# Nanobody design against a Treponema BrnT family toxin

Target, a BrnT family toxin from Treponema: MPKGELIIDGRFEWWSEKNEANIINHGYSFKEIEAVFDDPYFYEMYDRKHSDESQTRYFGLGCIADKFLALQVSFTEKERIHLITARDATPKEREKYYERLRKIYHKM

Starting nanobody, numbered sequentially rather than by an antibody scheme: QVQLVESGGGLVQPGGSLRLSCAASGFTVRRADMAWFRQAPGKEREGVSWLFSRGRTGTYVDSVKDRFTISRHNANNTVYLQMNMLKPEDTAIYYCAALLWRYYGDPEEDDVYWGQGTQVTVSS

Computed backbone of the complex, before any changes:
Amino acid sequence: MPKGELIIDGRFEWWSEKNEANIINHGYSFKEIEAVFDDPYFYEMYDRKHSDESQTRYFGLGCIADKFLALQVSFTEKERIHLITARDATPKEREKYYERLRKIYHKM
Amino acid sequence: QVQLVESGGGLVQPGGSLRLSCAASGFTVRRADMAWFRQAPGKEREGVSWLFSRGRTGTYVDSVKDRFTISRHNANNTVYLQMNMLKPEDTAIYYCAALLWRYYGDPEEDDVYWGQGTQVTVSS
């Protein structure tokens, strides 16, 4: 499925056709959402449905505060973070993001 | 099977330093949210420092900012709290905590695990 060029941008990488599809389907380029991984509260979860012995897939919930963006991203990671999809977080996903903070953090 | 074992506490003079260790088993610290809490006698347990799974650096309560450093060492599955410029008000039992979120949509994976604690006493 992934076609086109492997784009490497620092600690990130992606297939150029995946980036193009993500813009069409979700309205985000991978370049513009890289900052979500700088969220100190970035919430990474194992994606059991899309993981196997050959590939461990994760998705994360995070915010880009400057832009008031709450995002869900799907990725794999070895040496670099390999971006697969990025989209707006759903209301339920936003709730889970804050529930985790309440359980371990409580304030700041 | 999840276990957290703190060590490195002790008696230290004001201005001194200690490094607490939290050895983890039953999960990988690389993918967990890790934290240090403390409880002084007669007080509620309070958060001290947090290192979220993807966070590049730790976050800290104001009273310890610039004095304490949380770090993650994946090779030995251990989290540390380096405590510098210690004050009598830092006297407490220090607890390591982990929040394990293994699977999307699985609420039974949303547990906080605690260690048994290690005593830190700062007095002249």

Every structure and outcome here is computed, and none comes from a binding experiment.

## 1. What happens with isoleucine in place of the binder's Ala35 and asparagine in place of its Ser53?

Predicted affinity falls, so the starting design remains the current lead. Ala35 sits against target Ile104, while Ser53 grazes target Phe42, Glu44 and Arg100. Larger residues may crowd these spots, but the variant cannot be placed reliably.

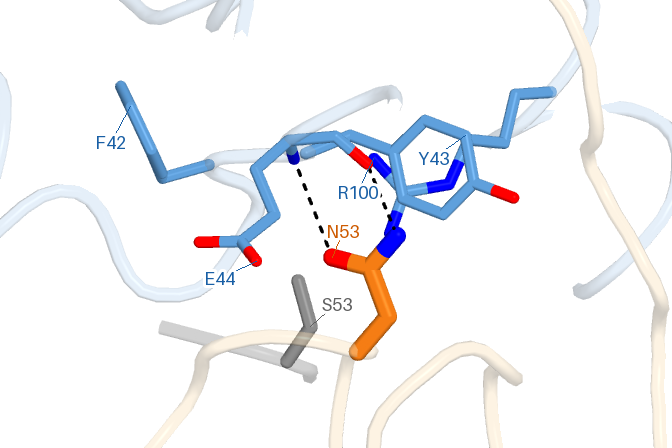
Asparagine in place of Ser53 near target Phe42, Glu44 and Arg100, with the old side chain gray, the new orange and the target blue. In every panel, a dashed line is a polar contact in that particular model; the description keeps to bonds found in a majority of the models.

## 2. What about leucine in place of both Arg54 and Val112?

This is a poorer predicted binder, with an uncertain pose. Arg54, in CDR2, forms salt bridges with target Glu44 and Glu77, which uncharged leucine cannot replace. Val112 rests on target Lys103, and either mutation could be responsible.

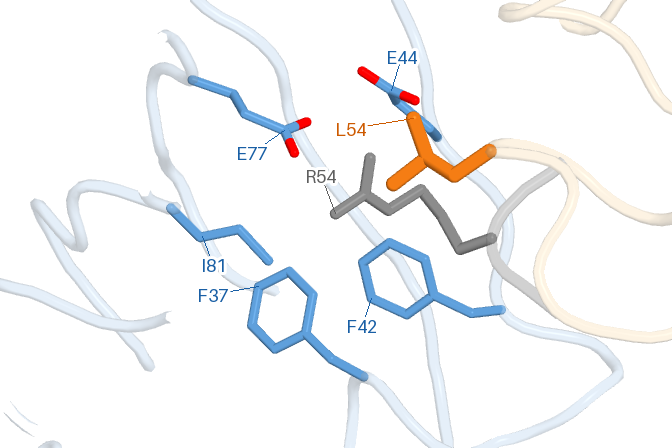
Leucine in place of Arg54 near target Phe42, Glu44 and Glu77.

## 3. How does the binder fare with tryptophan in place of Ser53 and glycine in place of Tyr103?

Computed binding goes down, and no dependable pose emerges. Glycine removes the CDR3 ring that lies against target Tyr46 and Arg48, while tryptophan may be too bulky for serine's spot.

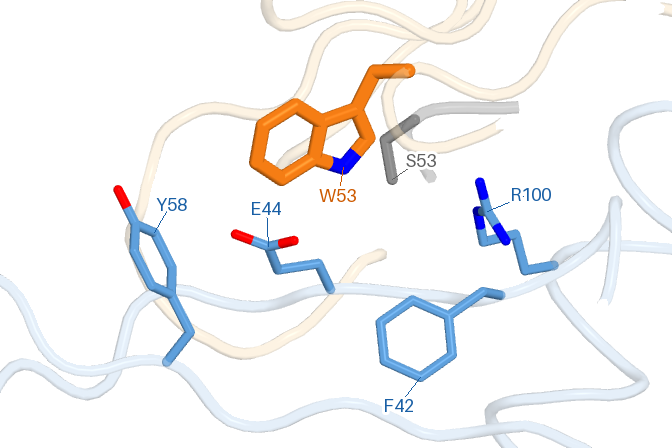
Tryptophan in place of Ser53 near target Phe42, Glu44 and Arg100.

## 4. What follows from isoleucine in place of Arg31, aspartate in place of Trp50, glutamine in place of Phe52 and arginine in place of Tyr104?

The predicted effect is negative, with the binding mode unresolved. In the current lead, Arg31 pairs with target Glu44 and Glu77, Trp50 and Phe52 cover the target helix around Ile104, and Tyr104 meets target Met45 and Phe59. Polar replacements probably suit those greasy patches badly.

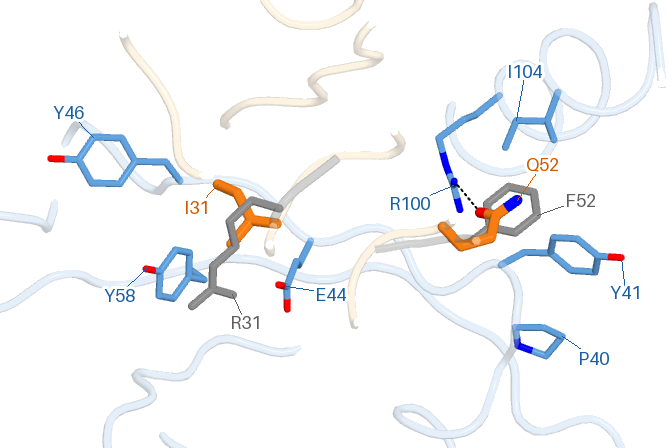
Glutamine in place of Phe52 and isoleucine in place of Arg31, with target Tyr41, Glu44, Tyr58 and Ile104.

## 5. What about phenylalanine in place of Trp50 and Gly105, aspartate in place of Phe52 and glycine in place of Arg56?

The combination is predicted to be damaging and yields no trustworthy pose. Arg56 and Gly105 make little or no contact. Likelier costs are losing Trp50's hydrogen bond to the target's Ile104 backbone and putting a charge beside target Leu101 and Ile104.

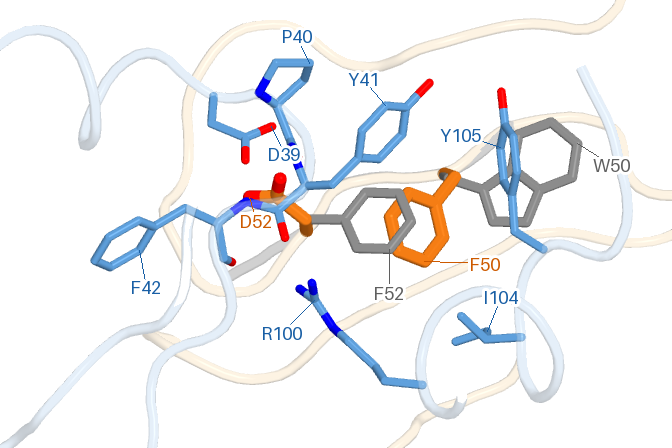
Aspartate in place of Phe52 and phenylalanine in place of Trp50, laid onto the earlier pose near target Tyr41, Ile104 and Tyr105.

## 6. What comes of asparagine in place of Asp33 and tryptophan in place of Gly105?

Predicted affinity drops, and the pose is doubtful. Asparagine lacks the charge behind Asp33's salt bridge with target Arg100. Tryptophan might also strain CDR3 where glycine brushes target Lys96.

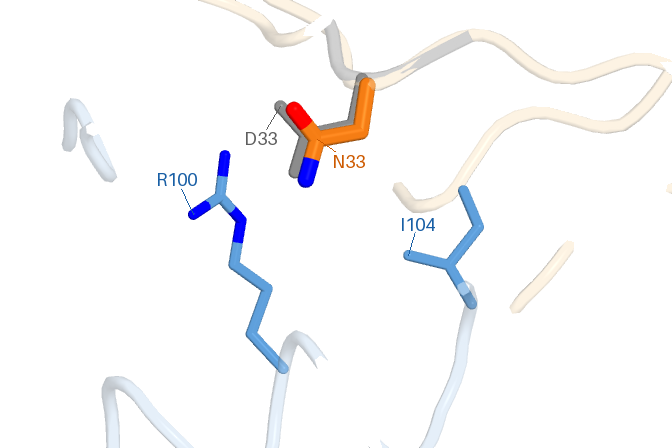
Asparagine in place of Asp33, laid onto the earlier pose beside target Arg100 and Ile104.

## 7. What happens with methionine in place of Phe52, tyrosine in place of Gly55, tryptophan in place of Leu99 and proline in place of Trp101?

Computed binding goes up, and this becomes the current lead. Tyr55 reaches target Pro40, where glycine made no lasting contact. Met52 and Trp99 keep nonpolar contact with target Ile104, and Pro101 meets target Tyr46, whereas Trp101 lay on target Tyr43 and Arg100. Binder Glu108 also gains salt bridges with target Lys96 and Lys103. No single mutation can be credited.

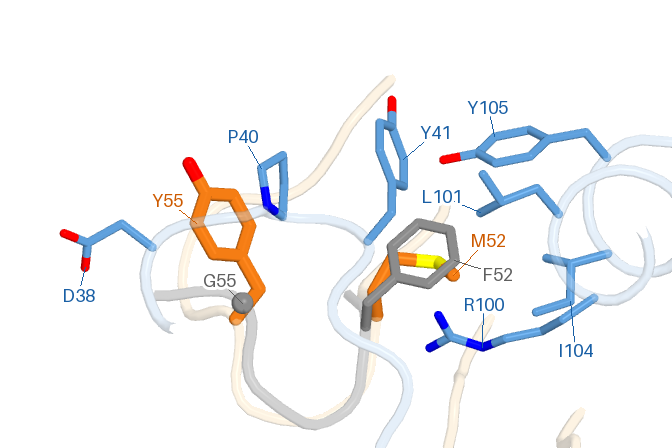
Methionine in place of Phe52 and tyrosine in place of Gly55, with target Pro40, Tyr41 and Ile104.

## 8. What about phenylalanine in place of Arg30 and glutamate in place of Arg102?

The pair is predicted to be tolerated, with essentially no change, and is not kept. Glu102 preserves the backbone hydrogen bond with target Tyr46, bonds to target Tyr43 and pairs with target Lys96 and Lys103. Phe30 only skims target Glu77, and binder Arg54 loses packing on target Glu44. Added salt bridges need not bring a net gain.

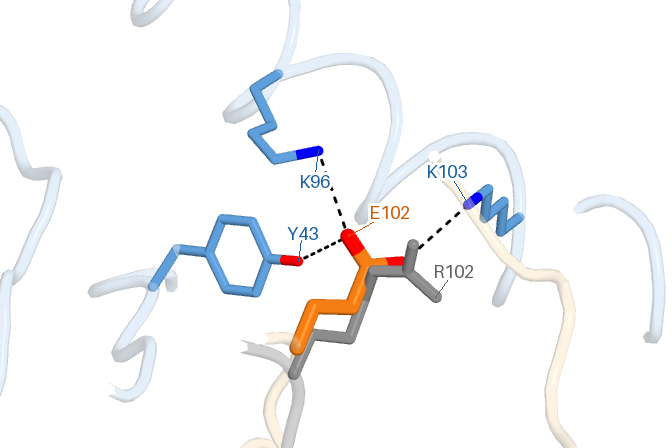
Glutamate in place of Arg102 with target Tyr43, Lys96 and Lys103.

## 9. How does the binder fare with phenylalanine in place of Tyr103 and serine in place of Asp110?

The predicted effect is negative. Phe103 still packs against target Tyr46 and Arg48, and Ser110 makes firmer contact with target Lys103 than aspartate does. Binder Glu109 loses a backbone hydrogen bond to that lysine, but the contacts offer no clear explanation.

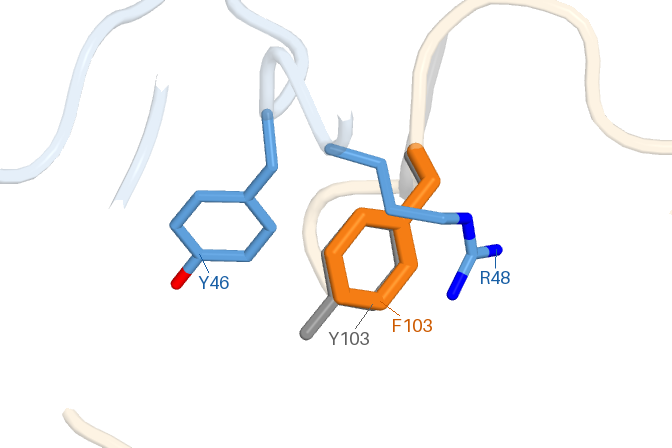
Phenylalanine in place of Tyr103 beside target Tyr46 and Arg48.

## 10. What follows from histidine in place of Arg31 and isoleucine in place of Val112?

This better predicted binder becomes the current lead. In CDR1, His31 gives up arginine's salt bridges but hydrogen-bonds to target Glu44 and Tyr58 and adds packing on target Tyr46. A compact polar ring may suit these aromatic strands. Ile112 could also contribute, reaching target Lys107 where valine now has no stable contact.

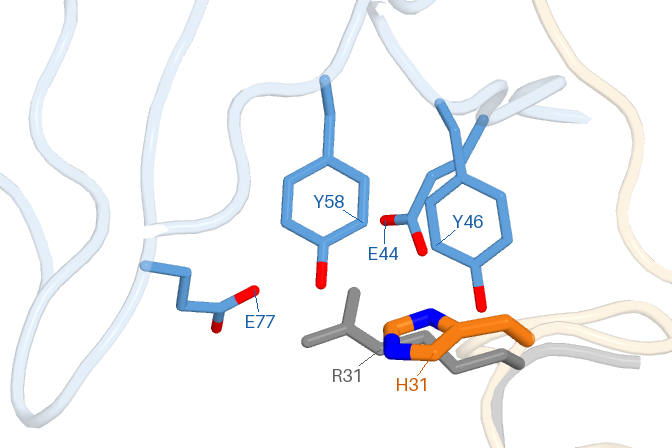
Histidine in place of Arg31 among target Glu44, Tyr46, Tyr58 and Glu77.

## 11. What about glutamine in place of Trp50 and isoleucine in place of Tyr104?

Predicted affinity falls sharply, leaving no credible pose. Trp50 covers target Ile104, Tyr105 and Met108. Binder Tyr104 packs against target Met45 and Phe59 while hydrogen-bonding to target Glu93. Glutamine offers less nonpolar surface, and isoleucine has neither ring nor hydroxyl.

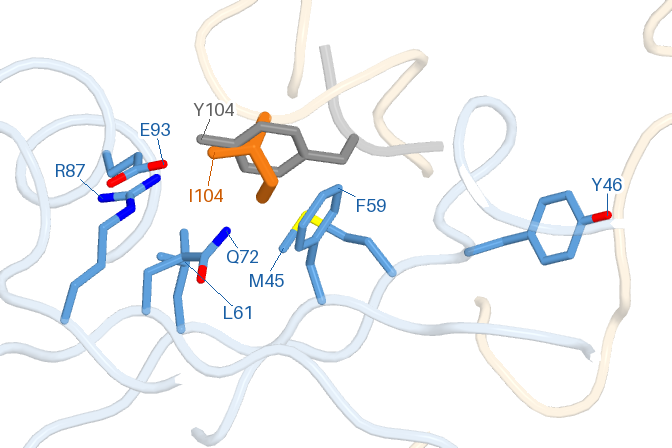
Isoleucine in place of Tyr104 near target Met45, Phe59 and Glu93.

## 12. What comes of glutamate in place of Asp33, phenylalanine in place of Trp50, arginine in place of Glu108 and methionine in place of Ile112?

The set is predicted to be severely damaging, and its placement is uncertain. Arg108 reverses a charge paired with target Lys96 and Lys103, plausibly causing repulsion. The milder-looking mutations could matter too, altering contacts with target Arg100, Ile104 and Lys107.

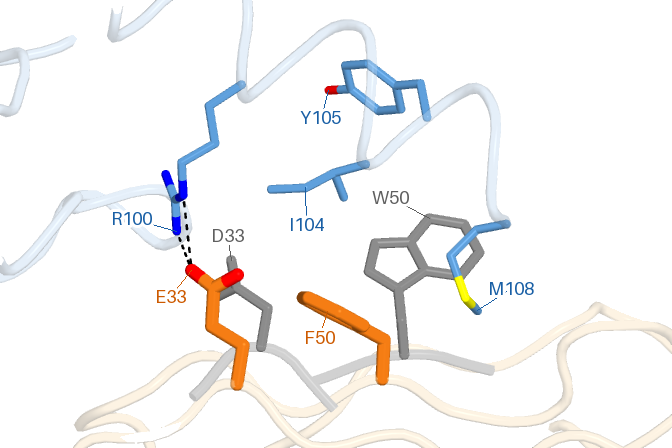
Phenylalanine in place of Trp50 and glutamate in place of Asp33 near target Arg100, Ile104 and Tyr105.

## 13. What happens with tyrosine in place of Arg54 and isoleucine in place of Tyr104?

Computed binding goes down steeply, with no reliable pose. Tyrosine cannot form Arg54's salt bridges with target Glu44 and Glu77, and isoleucine cannot supply the hydroxyl facing target Glu93. Their separate costs are unknown.

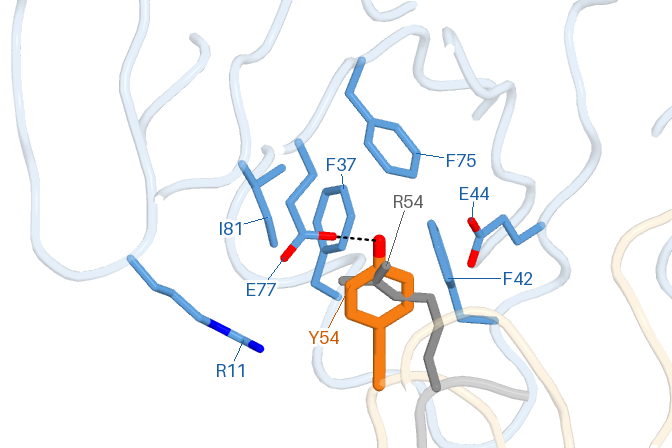
Tyrosine in place of Arg54 near target Phe42, Glu44 and Glu77.

## 14. What about asparagine in place of Arg54 and tryptophan in place of Tyr55?

This is a far poorer predicted binder, and its pose shifts. Asn54 bonds to the target backbone at Phe37 and Asp39, while Trp55 extends from target Pro40 to Tyr41. These gains apparently cannot offset losing Arg54's salt bridges and binder Asp33's packing on target Ile104.

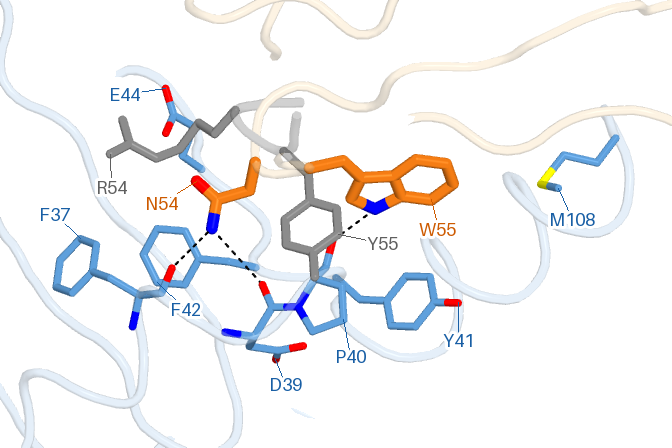
Asparagine in place of Arg54 and tryptophan in place of Tyr55, with target Phe37, Asp39, Pro40 and Tyr41.

## 15. How does the binder fare with tyrosine in place of Arg56 and proline in place of Thr57?

The pair is predicted to be advantageous and joins the current lead. Neither original residue holds the target, whereas Tyr56 lies against target Pro40. Pro57 makes no lasting contact but may stiffen CDR2. Binder Trp50 and Met52 gain hydrogen bonds with target Ile104 and Arg100, respectively, though binder His31 and Ser53 lose theirs to target Tyr58 and Arg100.

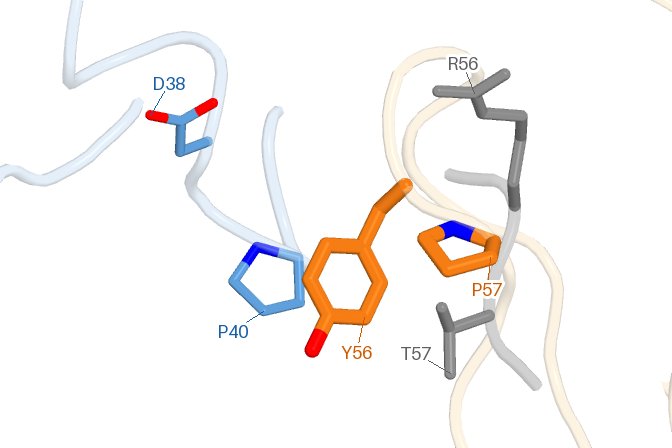
Tyrosine in place of Arg56 and proline in place of Thr57 near target Asp38 and Pro40.

## 16. What follows from leucine in place of Tyr56 and tyrosine in place of Glu109?

Predicted affinity falls. Leu56 keeps contact with target Pro40 and adds target Asp38 and Asp39, perhaps poor partners for a greasy side chain. Tyr109 loses glutamate's faint contact with target Lys103, and binder Ser53 slips off target Phe42.

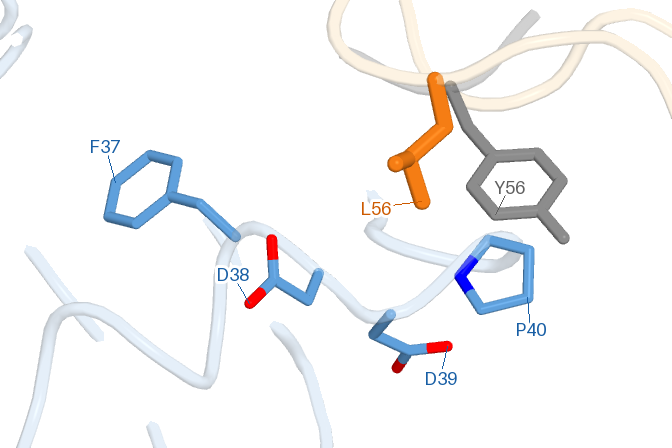
Leucine in place of Tyr56 beside target Asp38, Asp39 and Pro40.

## 17. What about phenylalanine in place of Met52, glycine in place of Tyr55, leucine in place of Trp99 and tryptophan in place of Tyr104?

The predicted effect is strongly negative, and the binder shifts. In the current lead, Tyr55 now nestles among target Phe37, Phe42 and Ile81 and hydrogen-bonds to target Glu77, all of which glycine forfeits. Trp104 loses tyrosine's hold on target Met45, Phe59 and Glu93. Phe52 retains most of methionine's packing, while Leu99 trades target Ile104 for Tyr43 and Arg100.

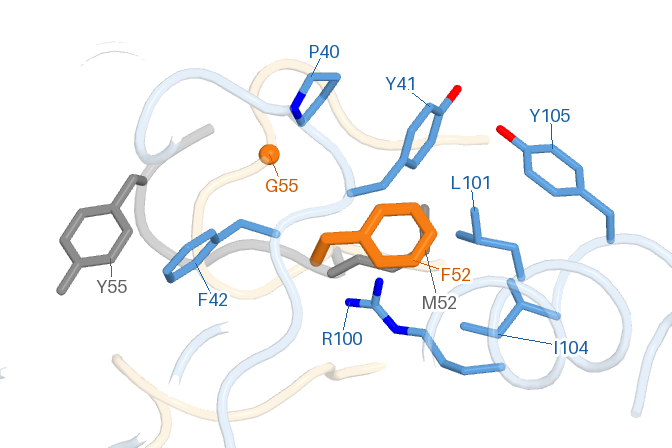
Phenylalanine in place of Met52 and glycine in place of Tyr55, with target Pro40, Tyr41, Phe42 and Ile104.

## 18. What comes of threonine in place of Ser53 and glycine in place of Tyr55?

Computed binding goes down markedly. Thr53 swaps packing on target Phe42 for a hydrogen bond to its backbone, while Gly55 merely brushes target Pro40. Binder Trp50 and Met52 also lose their hydrogen bonds with the helix. Losing Tyr55 is the likeliest cause, as it also features in the previous round, though it is never tested alone.

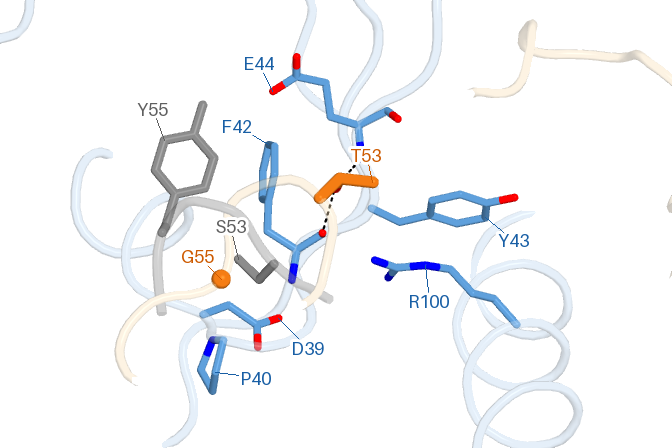
Glycine in place of Tyr55 and threonine in place of Ser53 near target Pro40, Phe42 and Arg100, with the old binder laid onto the new pose.

## What the predictions favor

The best design comes from round 15 and combines the mutations of rounds 7, 10 and 15. It is a far better predicted binder than the start, with a confidently modelled interface.

Final sequence: QVQLVESGGGLVQPGGSLRLSCAASGFTVRHADMAWFRQAPGKEREGVSWLMSRYYPGTYVDSVKDRFTISRHNANNTVYLQMNMLKPEDTAIYYCAAWLPRYYGDPEEDDIYWGQGTQVTVSS

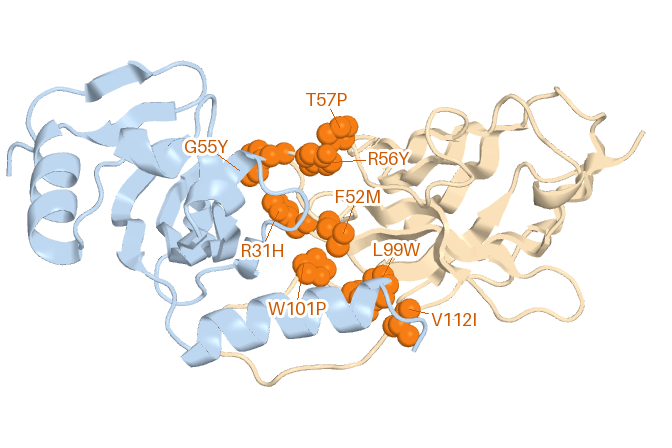
The final complex, with the target pale blue, the binder pale orange and side chains that differ from the start as orange spheres.

The predictions favor large nonpolar side chains over the target's Ile104 helix, supplied by binder Trp50, Met52 and Trp99. They favor rings elsewhere: binder Tyr55 by target Phe37 and Phe42, Tyr56 on target Pro40, His31 and Tyr103 around target Tyr46, and Tyr104 on target Met45 and Phe59, within hydrogen-bonding reach of Glu93.

Charges should match, with binder Arg54 facing target Glu44 and Glu77, binder Asp33 facing target Arg100, and acidic CDR3 residues facing target Lys96 and Lys103.

Because mutations come in groups, individual assignments remain inferences. On that basis, avoid stripping those rings, making binder positions 50 or 52 polar, enlarging Ser53, or removing or reversing the charges of Asp33, Arg54 and Glu108.